Target, a Pseudomonas LasR-specific antiactivator QslA domain-containing protein: MADTPTPQQYYETLTGRCWLDDVREWRRLQAEAQAAADHYLACPDDFGTPERERLEREWRTINERAGAFWQRMWGNLDRQ

Starting nanobody: QVQLVESGGGLVQAGGSLRLSCAASGLTSSIKAMAWFRRAPGKEREFVAAIRWSDGGTYYADSVKGRFTISRDHAKNTVSLQMNSLRPEDTAVYYCAAGSLDLELFLSAEEGYPYWGQGTRVTVSA

Structure prediction before any mutation:
């Protein structure tokens, strides 16, 4: 019948996971990463200074955690 | 995994042009698409443009069609966003994203992209 699935239909068929729950968590993690990025971008200190380095690490930690959640959502599609 | 670094942001007058670049490093063989999103003050992040690796297809938000061009340059895992005829409403932090889903269904959705840069600020003055 309908030959083009919605993102929800596609995701739930492929993964067996709840699309709405996972998207809500994904968006929450992205909001945290975005806030950390905003703090980094607003930092007045020169590149390479301790405070700028600290803000970069904070952002990177949150950003990598969000990426890891995405991999769990999709069953580690990047695995070869 | 994959690290993305945006560059090229700055202050420009309305009607001007600016070119953004995004370089990917790390486990880049998994990348199937790259995209630009932007977040204006007080708004949610929105899709701007994407380029798909498999067919080189380009996709644009209606608000930027004809003014912005996404391209994949000679460094295979680098994309650029040429922004012409800039307007004050283009003022935003611009984010580069990369993803491993080769599906048109997800090219304009944040949920299709696990890897994000920290953003580069673009300010367009009247």
């Amino acid at each position: 019948m309908a030959d083009t699935p919605t993102p929800q239909q596609y995701y739930e068929t492929l993964t067996g996971r709840c699309w709405l729950d996972d998207v809500r968590e994904w968006r929450r993690l992205q909001a945290e990463a975005q806030a950390a990025a905003d703090h980094y971008l607003a930092c007045p200190d020169d590149f390479g200074t301790p405070e700028r380095e600290r803000l970069e690490r904070e952002w990177r930690t949150i950003n990598e955690r969000a990426g890891a959640f995405w991999q769990r959502m999709w069953g580690n599609l990047d695995r070869q | 995994q994959v690290q993305l670094v945006e560059s090229g942001g700055g202050l420009v007058q309305a009607g001007g042009s600016l070119r953004l670049s995004c370089a990917a490093s790390g486990l880049t063989s998994s990348i199937k698409a790259m995209a630009w999103f932007r977040r204006a003050p007080g708004k949610e992040r929105e899709f701007v443009a994407a380029i798909r690796w498999s067919d080189g297809g380009t996709y644009y938000a209606d608000s930027v069609k004809g003014r912005f061009t996404i391209s994949r340059d000679h460094a295979k895992n680098t994309v650029s966003l040429q922004m012409n005829s800039l307007r004050p409403e283009d003022t935003a932090v611009y984010y580069c994203a990369a993803g491993s889903l080769d599906l048109e269904l997800f090219l304009s959705a944040e949920e299709g992209y696990p890897y994000w840069g920290q953003g580069t600020r673009v300010t367009v003055s009247a």

The site is mostly helical. The nanobody's CDR3 loop covers target Pro7, Tyr10, Trp19, Trp26, Trp70 and Trp74, a largely aromatic surface with polar partners at Arg27, Gln71 and Asp78. Its framework meets a stretch that includes target Gln30, Gln34 and Asp38. Numbering is sequential along each chain and follows no antibody scheme. All structures and binding effects described here are computed; nothing has been measured.

The first mutant, S100R, is predicted to be beneficial. Binder Ser100 only hydrogen-bonds to target Asp78. Arginine, longer and positively charged, forms a salt bridge there, hydrogen-bonds to target Gln71 and lies against Trp70 and Leu77. That reach probably explains the gain, and this mutant becomes the baseline for further edits.

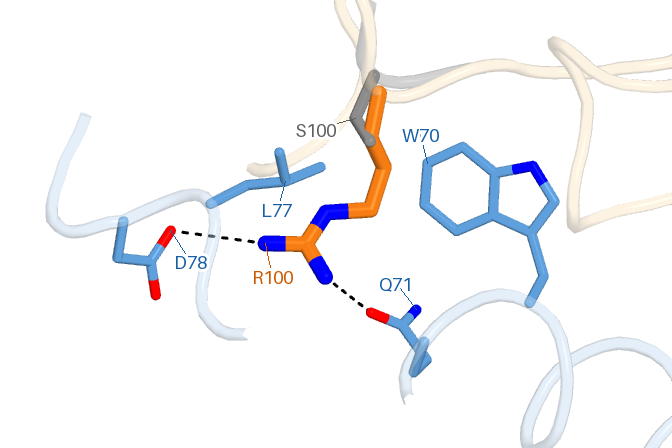
S100R beside target Trp70, Gln71, Leu77 and Asp78, with the old side chain gray, the new one orange and target residues blue. These views use one predicted model apiece and draw its polar contacts as dashes; the discussion ignores those that don't recur across predictions.

Adding L105Y and P114Q is also predicted to be beneficial. Binder Gln114 keeps proline's contact with target Trp70, while its amide adds hydrogen bonds to Gln71 and the Gly67 backbone. Binder Tyr105 retains target Pro7 but loses Thr6 and Tyr10. The new bonds may help, though neither edit is tested alone. Both carry forward.

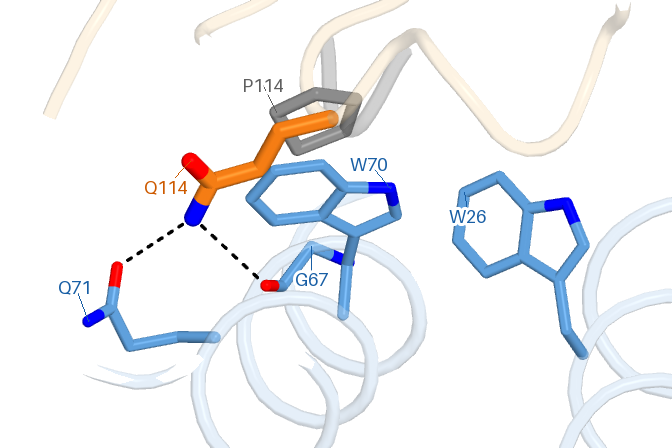
P114Q among target Trp26, Gly67, Trp70 and Gln71.

Together, L101A, L103F and Q114D are predicted to be strongly deleterious. No reliable bound structure emerges, so the cause is uncertain. Alanine may be too short to replace binder Leu101 against target Trp70, Trp74 and Leu77, and aspartate lacks glutamine's hydrogen-bond donor. The baseline stands.

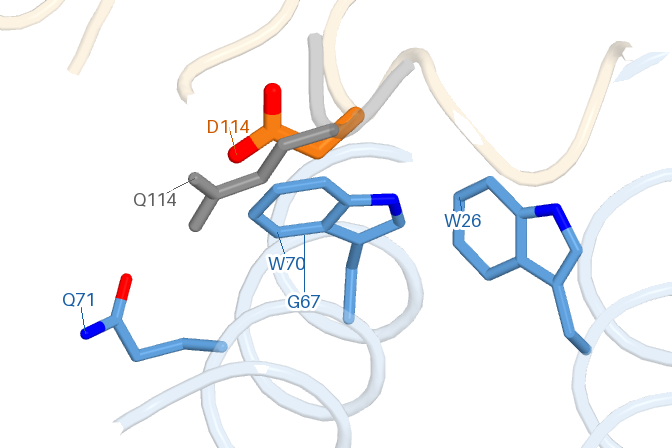
Q114D with target Gly67, Trp70 and Gln71.

The pair S108K and G112V is predicted to be neutral. Binder position 108 makes no lasting contact as either residue, and Val112 only grazes target Trp70 and Trp74. Binder Tyr105 and Phe106 shift toward the target's N-terminus, trading old contacts for new. Neither edit is kept.

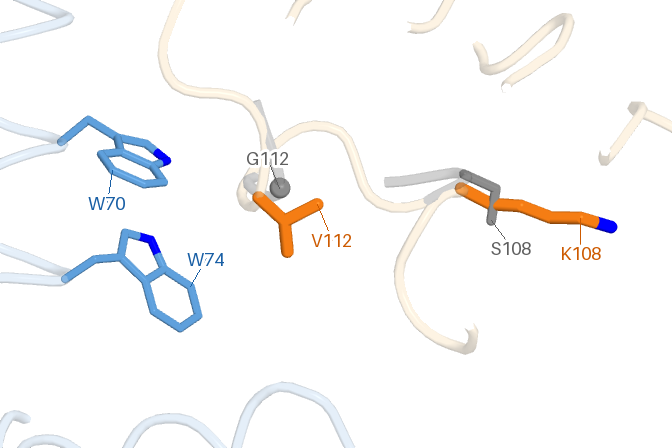
G112V and S108K, with target Trp70 and Trp74.

For R100T, L101W and E110F, the predicted effect is strongly deleterious. The nanobody cannot be placed with confidence. Threonine may fall short of target Gln71, or tryptophan may crowd the space beside target Trp70 and Trp74, but no single edit can be blamed.

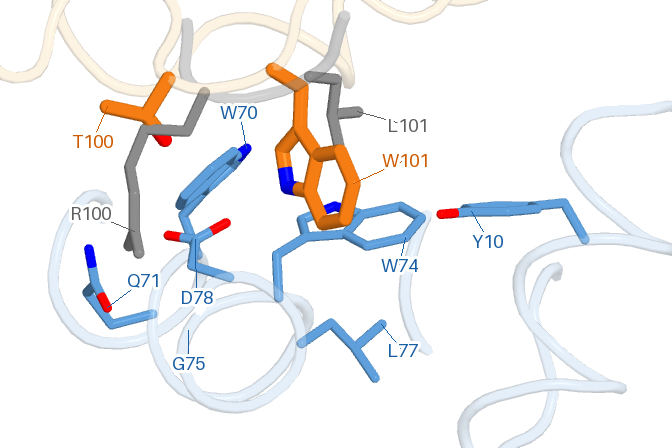
L101W and R100T near target Trp70, Gln71, Trp74 and Leu77.

A mutant carrying G56D, L101R and L103S is likewise predicted to be strongly deleterious. Binder position 56 has no stable contact, and Ser103 still meets target Tyr10. Binder Arg101 loses leucine's contact with target Trp70. Putting polar side chains in place of leucines plausibly suits this aromatic surface poorly.

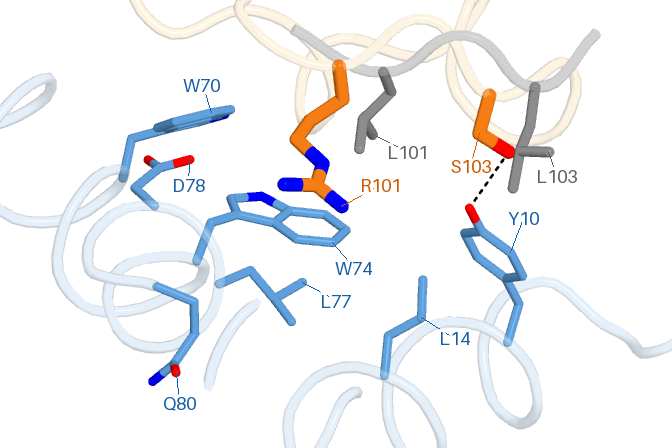
L101R and L103S beside target Tyr10, Trp70, Trp74 and Leu77.

On its own, Y113N is predicted to be strongly deleterious. Binder Tyr113 only brushes target Trp26 and Trp70, yet with asparagine no dependable complex is found. Such light contacts do not explain the loss; the ring may instead support the shape of CDR3.

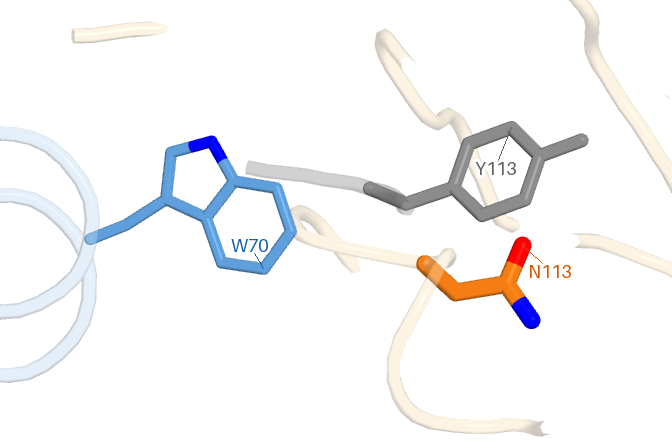
Y113N next to target Trp70.

The prediction for L101I is neutral. Isoleucine keeps the contacts with target Trp70 and Trp74 while giving up Leu77, suggesting that a similarly sized hydrophobic side chain can do the same job. The baseline retains leucine.

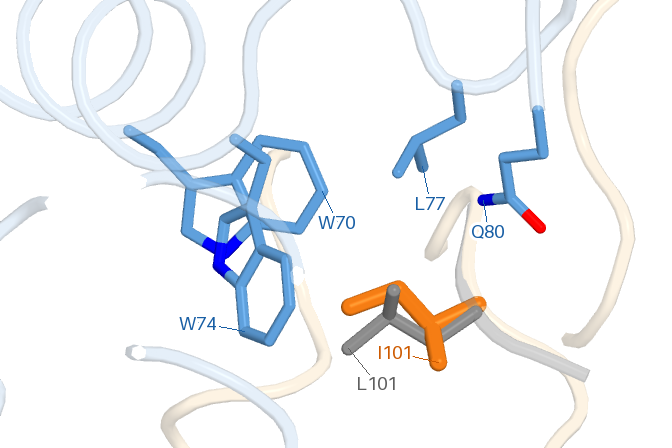
L101I with target Trp70, Trp74 and Leu77.

Combining L101I with E110L and Y113M is predicted to be strongly deleterious. Binder Leu110 gains a backbone hydrogen bond with target Trp26, and binder Met113 stays in light contact, but Gln114 loses its bond to target Gln71 and its packing against Gly67. Since L101I alone is tolerated, suspicion falls on the other edits or the combination.

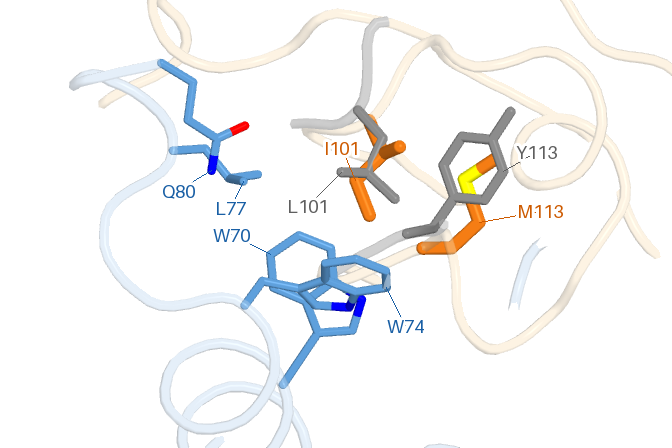
L101I and Y113M near target Trp70, Trp74 and Leu77.

R100G, Y105K and Q114D together are predicted to be strongly deleterious. Glycine gives up arginine's contacts with target Trp70, Gln71 and Leu77, and binder Lys105 only skims the target's N-terminal segment. Binder Asp114 touches target Gln71 without glutamine's hydrogen bonds. Any of these losses could contribute.

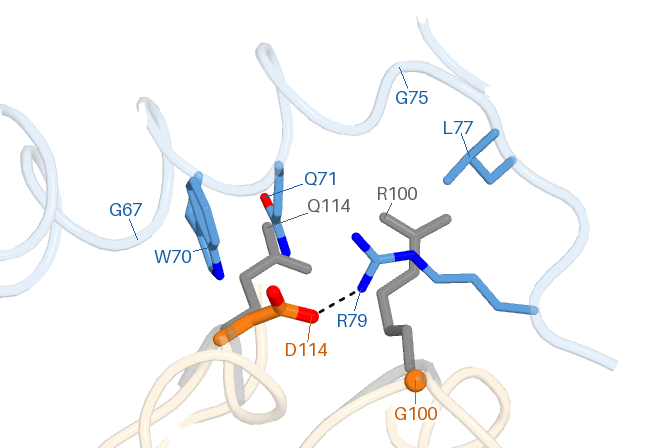
Q114D and R100G among target Gly67, Trp70, Gln71 and Leu77.

The mutant with G99S, A109T and G112V is predicted to be beneficial. Each edit enlarges a small binder residue: Ser99 brushes target Trp70, Thr109 reaches target Pro7, and Val112 rests on target Trp74. Filling these gaps may improve the fit. G112V also appears in the earlier neutral pair, so the credit stays with the group, and all three enter the baseline.

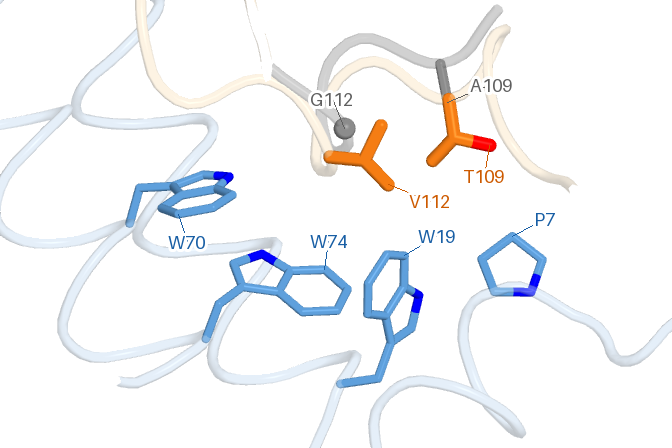
G112V and A109T with target Pro7, Trp19, Trp70 and Trp74.

Against this baseline, L101R alone is predicted to be strongly deleterious. Arginine keeps the contacts with target Trp70, Trp74 and Leu77 and even adds a salt bridge to Asp78, while binder Arg39 loses packing against target Gln34. The cost of placing a charge among hydrophobic groups probably outweighs the new ion pair.

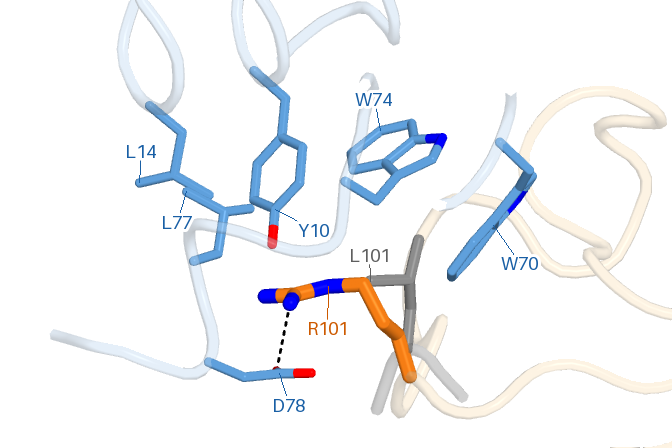
L101R beside target Trp70, Trp74, Leu77 and Asp78.

Pairing Y105T with Q114L gives a strongly deleterious prediction. Threonine loses tyrosine's hold on target Thr4 and Pro5. Leucine still meets target Trp70, but its side chain cannot hydrogen-bond to Gln71. Binder Arg39 also parts from target Gln34 and Asp38, so the disturbance appears to extend to the framework.

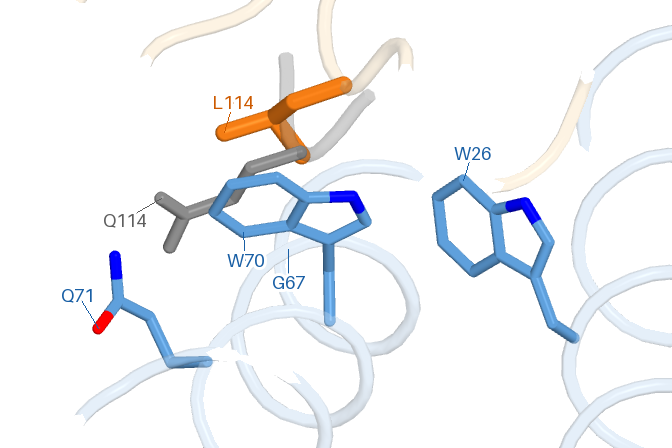
Q114L among target Gly67, Trp70 and Gln71.

The single edit E111F is predicted to be strongly deleterious. Phenylalanine keeps the backbone hydrogen bonds with target Trp70 and Trp74 and touches more of the target, including Tyr11 and Met73. However, the salt bridge to target Arg27 is gone, and extra packing apparently cannot replace it.

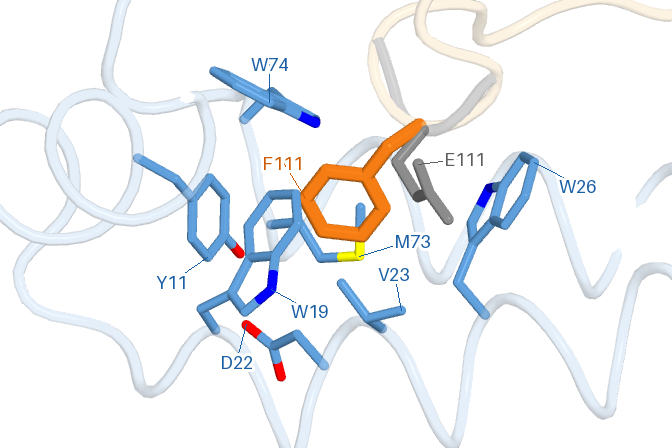
E111F with target Tyr11, Trp19, Val23, Trp26 and Met73.

With L101Y, F106L and E111K, the predicted effect is again strongly deleterious. No trustworthy binding geometry results. Lysine would put a positive charge near target Arg27, a plausible repulsion, although the other edits also alter hydrophobic contacts.

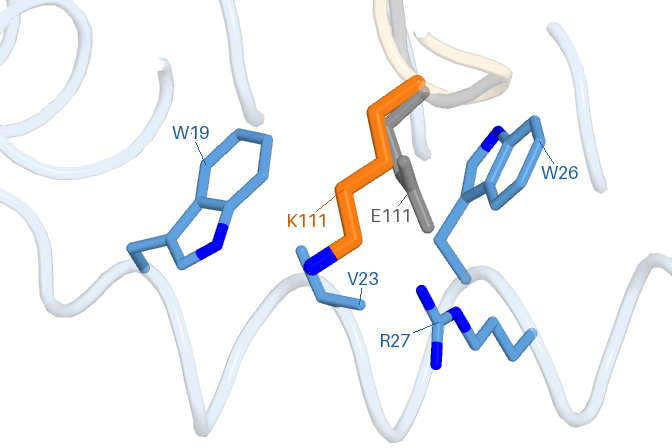
E111K overlaid on the baseline's pose, near target Trp19, Val23, Trp26 and Arg27.

E111L by itself is predicted to be strongly deleterious. Leucine lies against target Val23 and Trp26 but cannot pair with Arg27, and binder Leu101, Glu110 and Val112 lose contacts too. As leucine is close to glutamate in size, lost charge fits both this result and E111F better than bulk does.

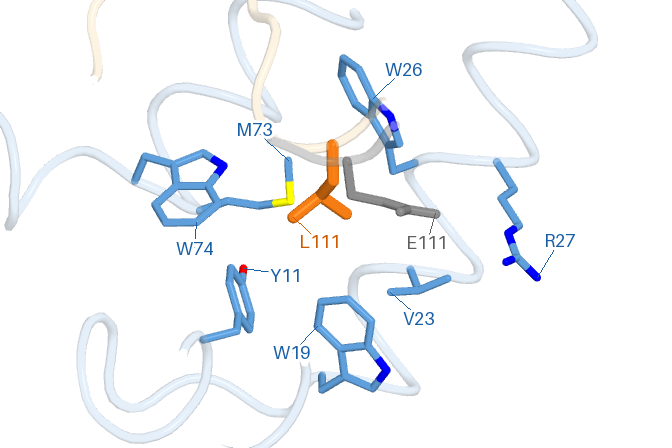
E111L among target Trp19, Val23, Trp26 and Arg27.

The set T109N, E110W and E111Q is predicted to be strongly deleterious. Its bound arrangement is too uncertain to interpret. Glutamine keeps glutamate's shape without its charge, which fits a need to pair with target Arg27, but the accompanying edits prevent a clean test.

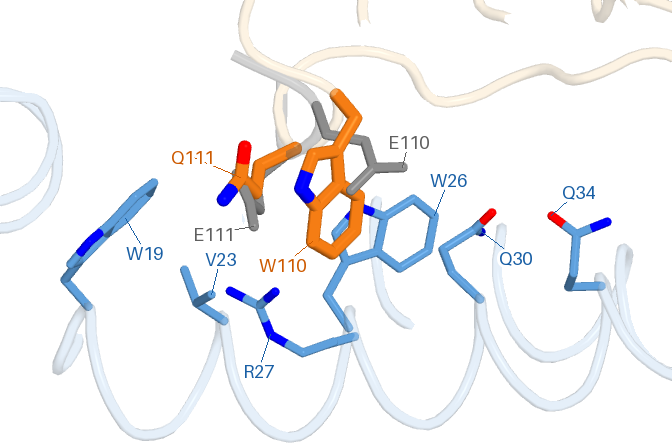
E111Q and E110W near target Trp26, Arg27 and Gln30.

For R100S, Y105L and V112A, the prediction is strongly deleterious. Serine loses arginine's bonds to target Gln71 and Asp78, and alanine only grazes target Trp74. Binder Leu105 still meets target Thr4 and Pro5, so shortening the other two side chains seems the likelier cause.

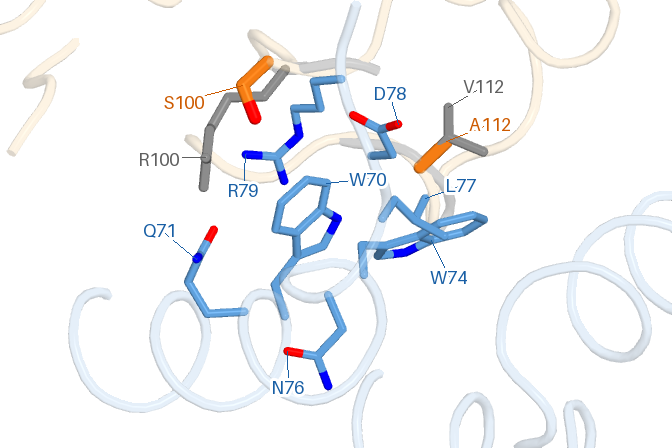
R100S and V112A with target Trp70, Gln71, Trp74 and Asp78.

The best design overall carries G99S, S100R, L105Y, A109T, G112V and P114Q. It has a confidently modelled interface and is predicted to bind far better than the starting nanobody.

Its sequence is: QVQLVESGGGLVQAGGSLRLSCAASGLTSSIKAMAWFRRAPGKEREFVAAIRWSDGGTYYADSVKGRFTISRDHAKNTVSLQMNSLRPEDTAVYYCAASRLDLEYFLSTEEVYQYWGQGTRVTVSA

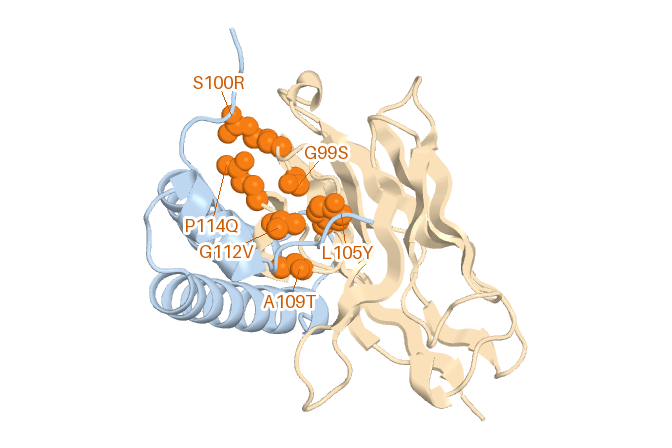
The whole final complex, with the target pale blue, the binder pale orange and side chains that differ from the start as orange spheres.

Against this target, the predictions favor hydrophobic packing on the tryptophans, secured by specific polar partners. The clearest preferences in the binder are glutamate at 111 for target Arg27, arginine at 100 for target Gln71 and Asp78, and leucine or isoleucine at 101 for target Trp70 and Trp74. They also favor keeping binder Tyr113 despite its light contact.

Evidence from grouped edits supports a hydrogen-bonding glutamine at binder position 114, tyrosine at 105, and the modest extra volume of Ser99, Thr109 and Val112. Binder Leu103 and Phe106 cover target Tyr10, while framework Arg39, Arg45, Val93, Trp116 and Gln118 supply contacts that no edit tests directly. The predictions disfavor trading the charge at binder position 111 for packing, putting arginine at 101, or shortening Arg100. A side chain whose chemistry matches its surroundings appears to matter more than one that simply touches more of the target.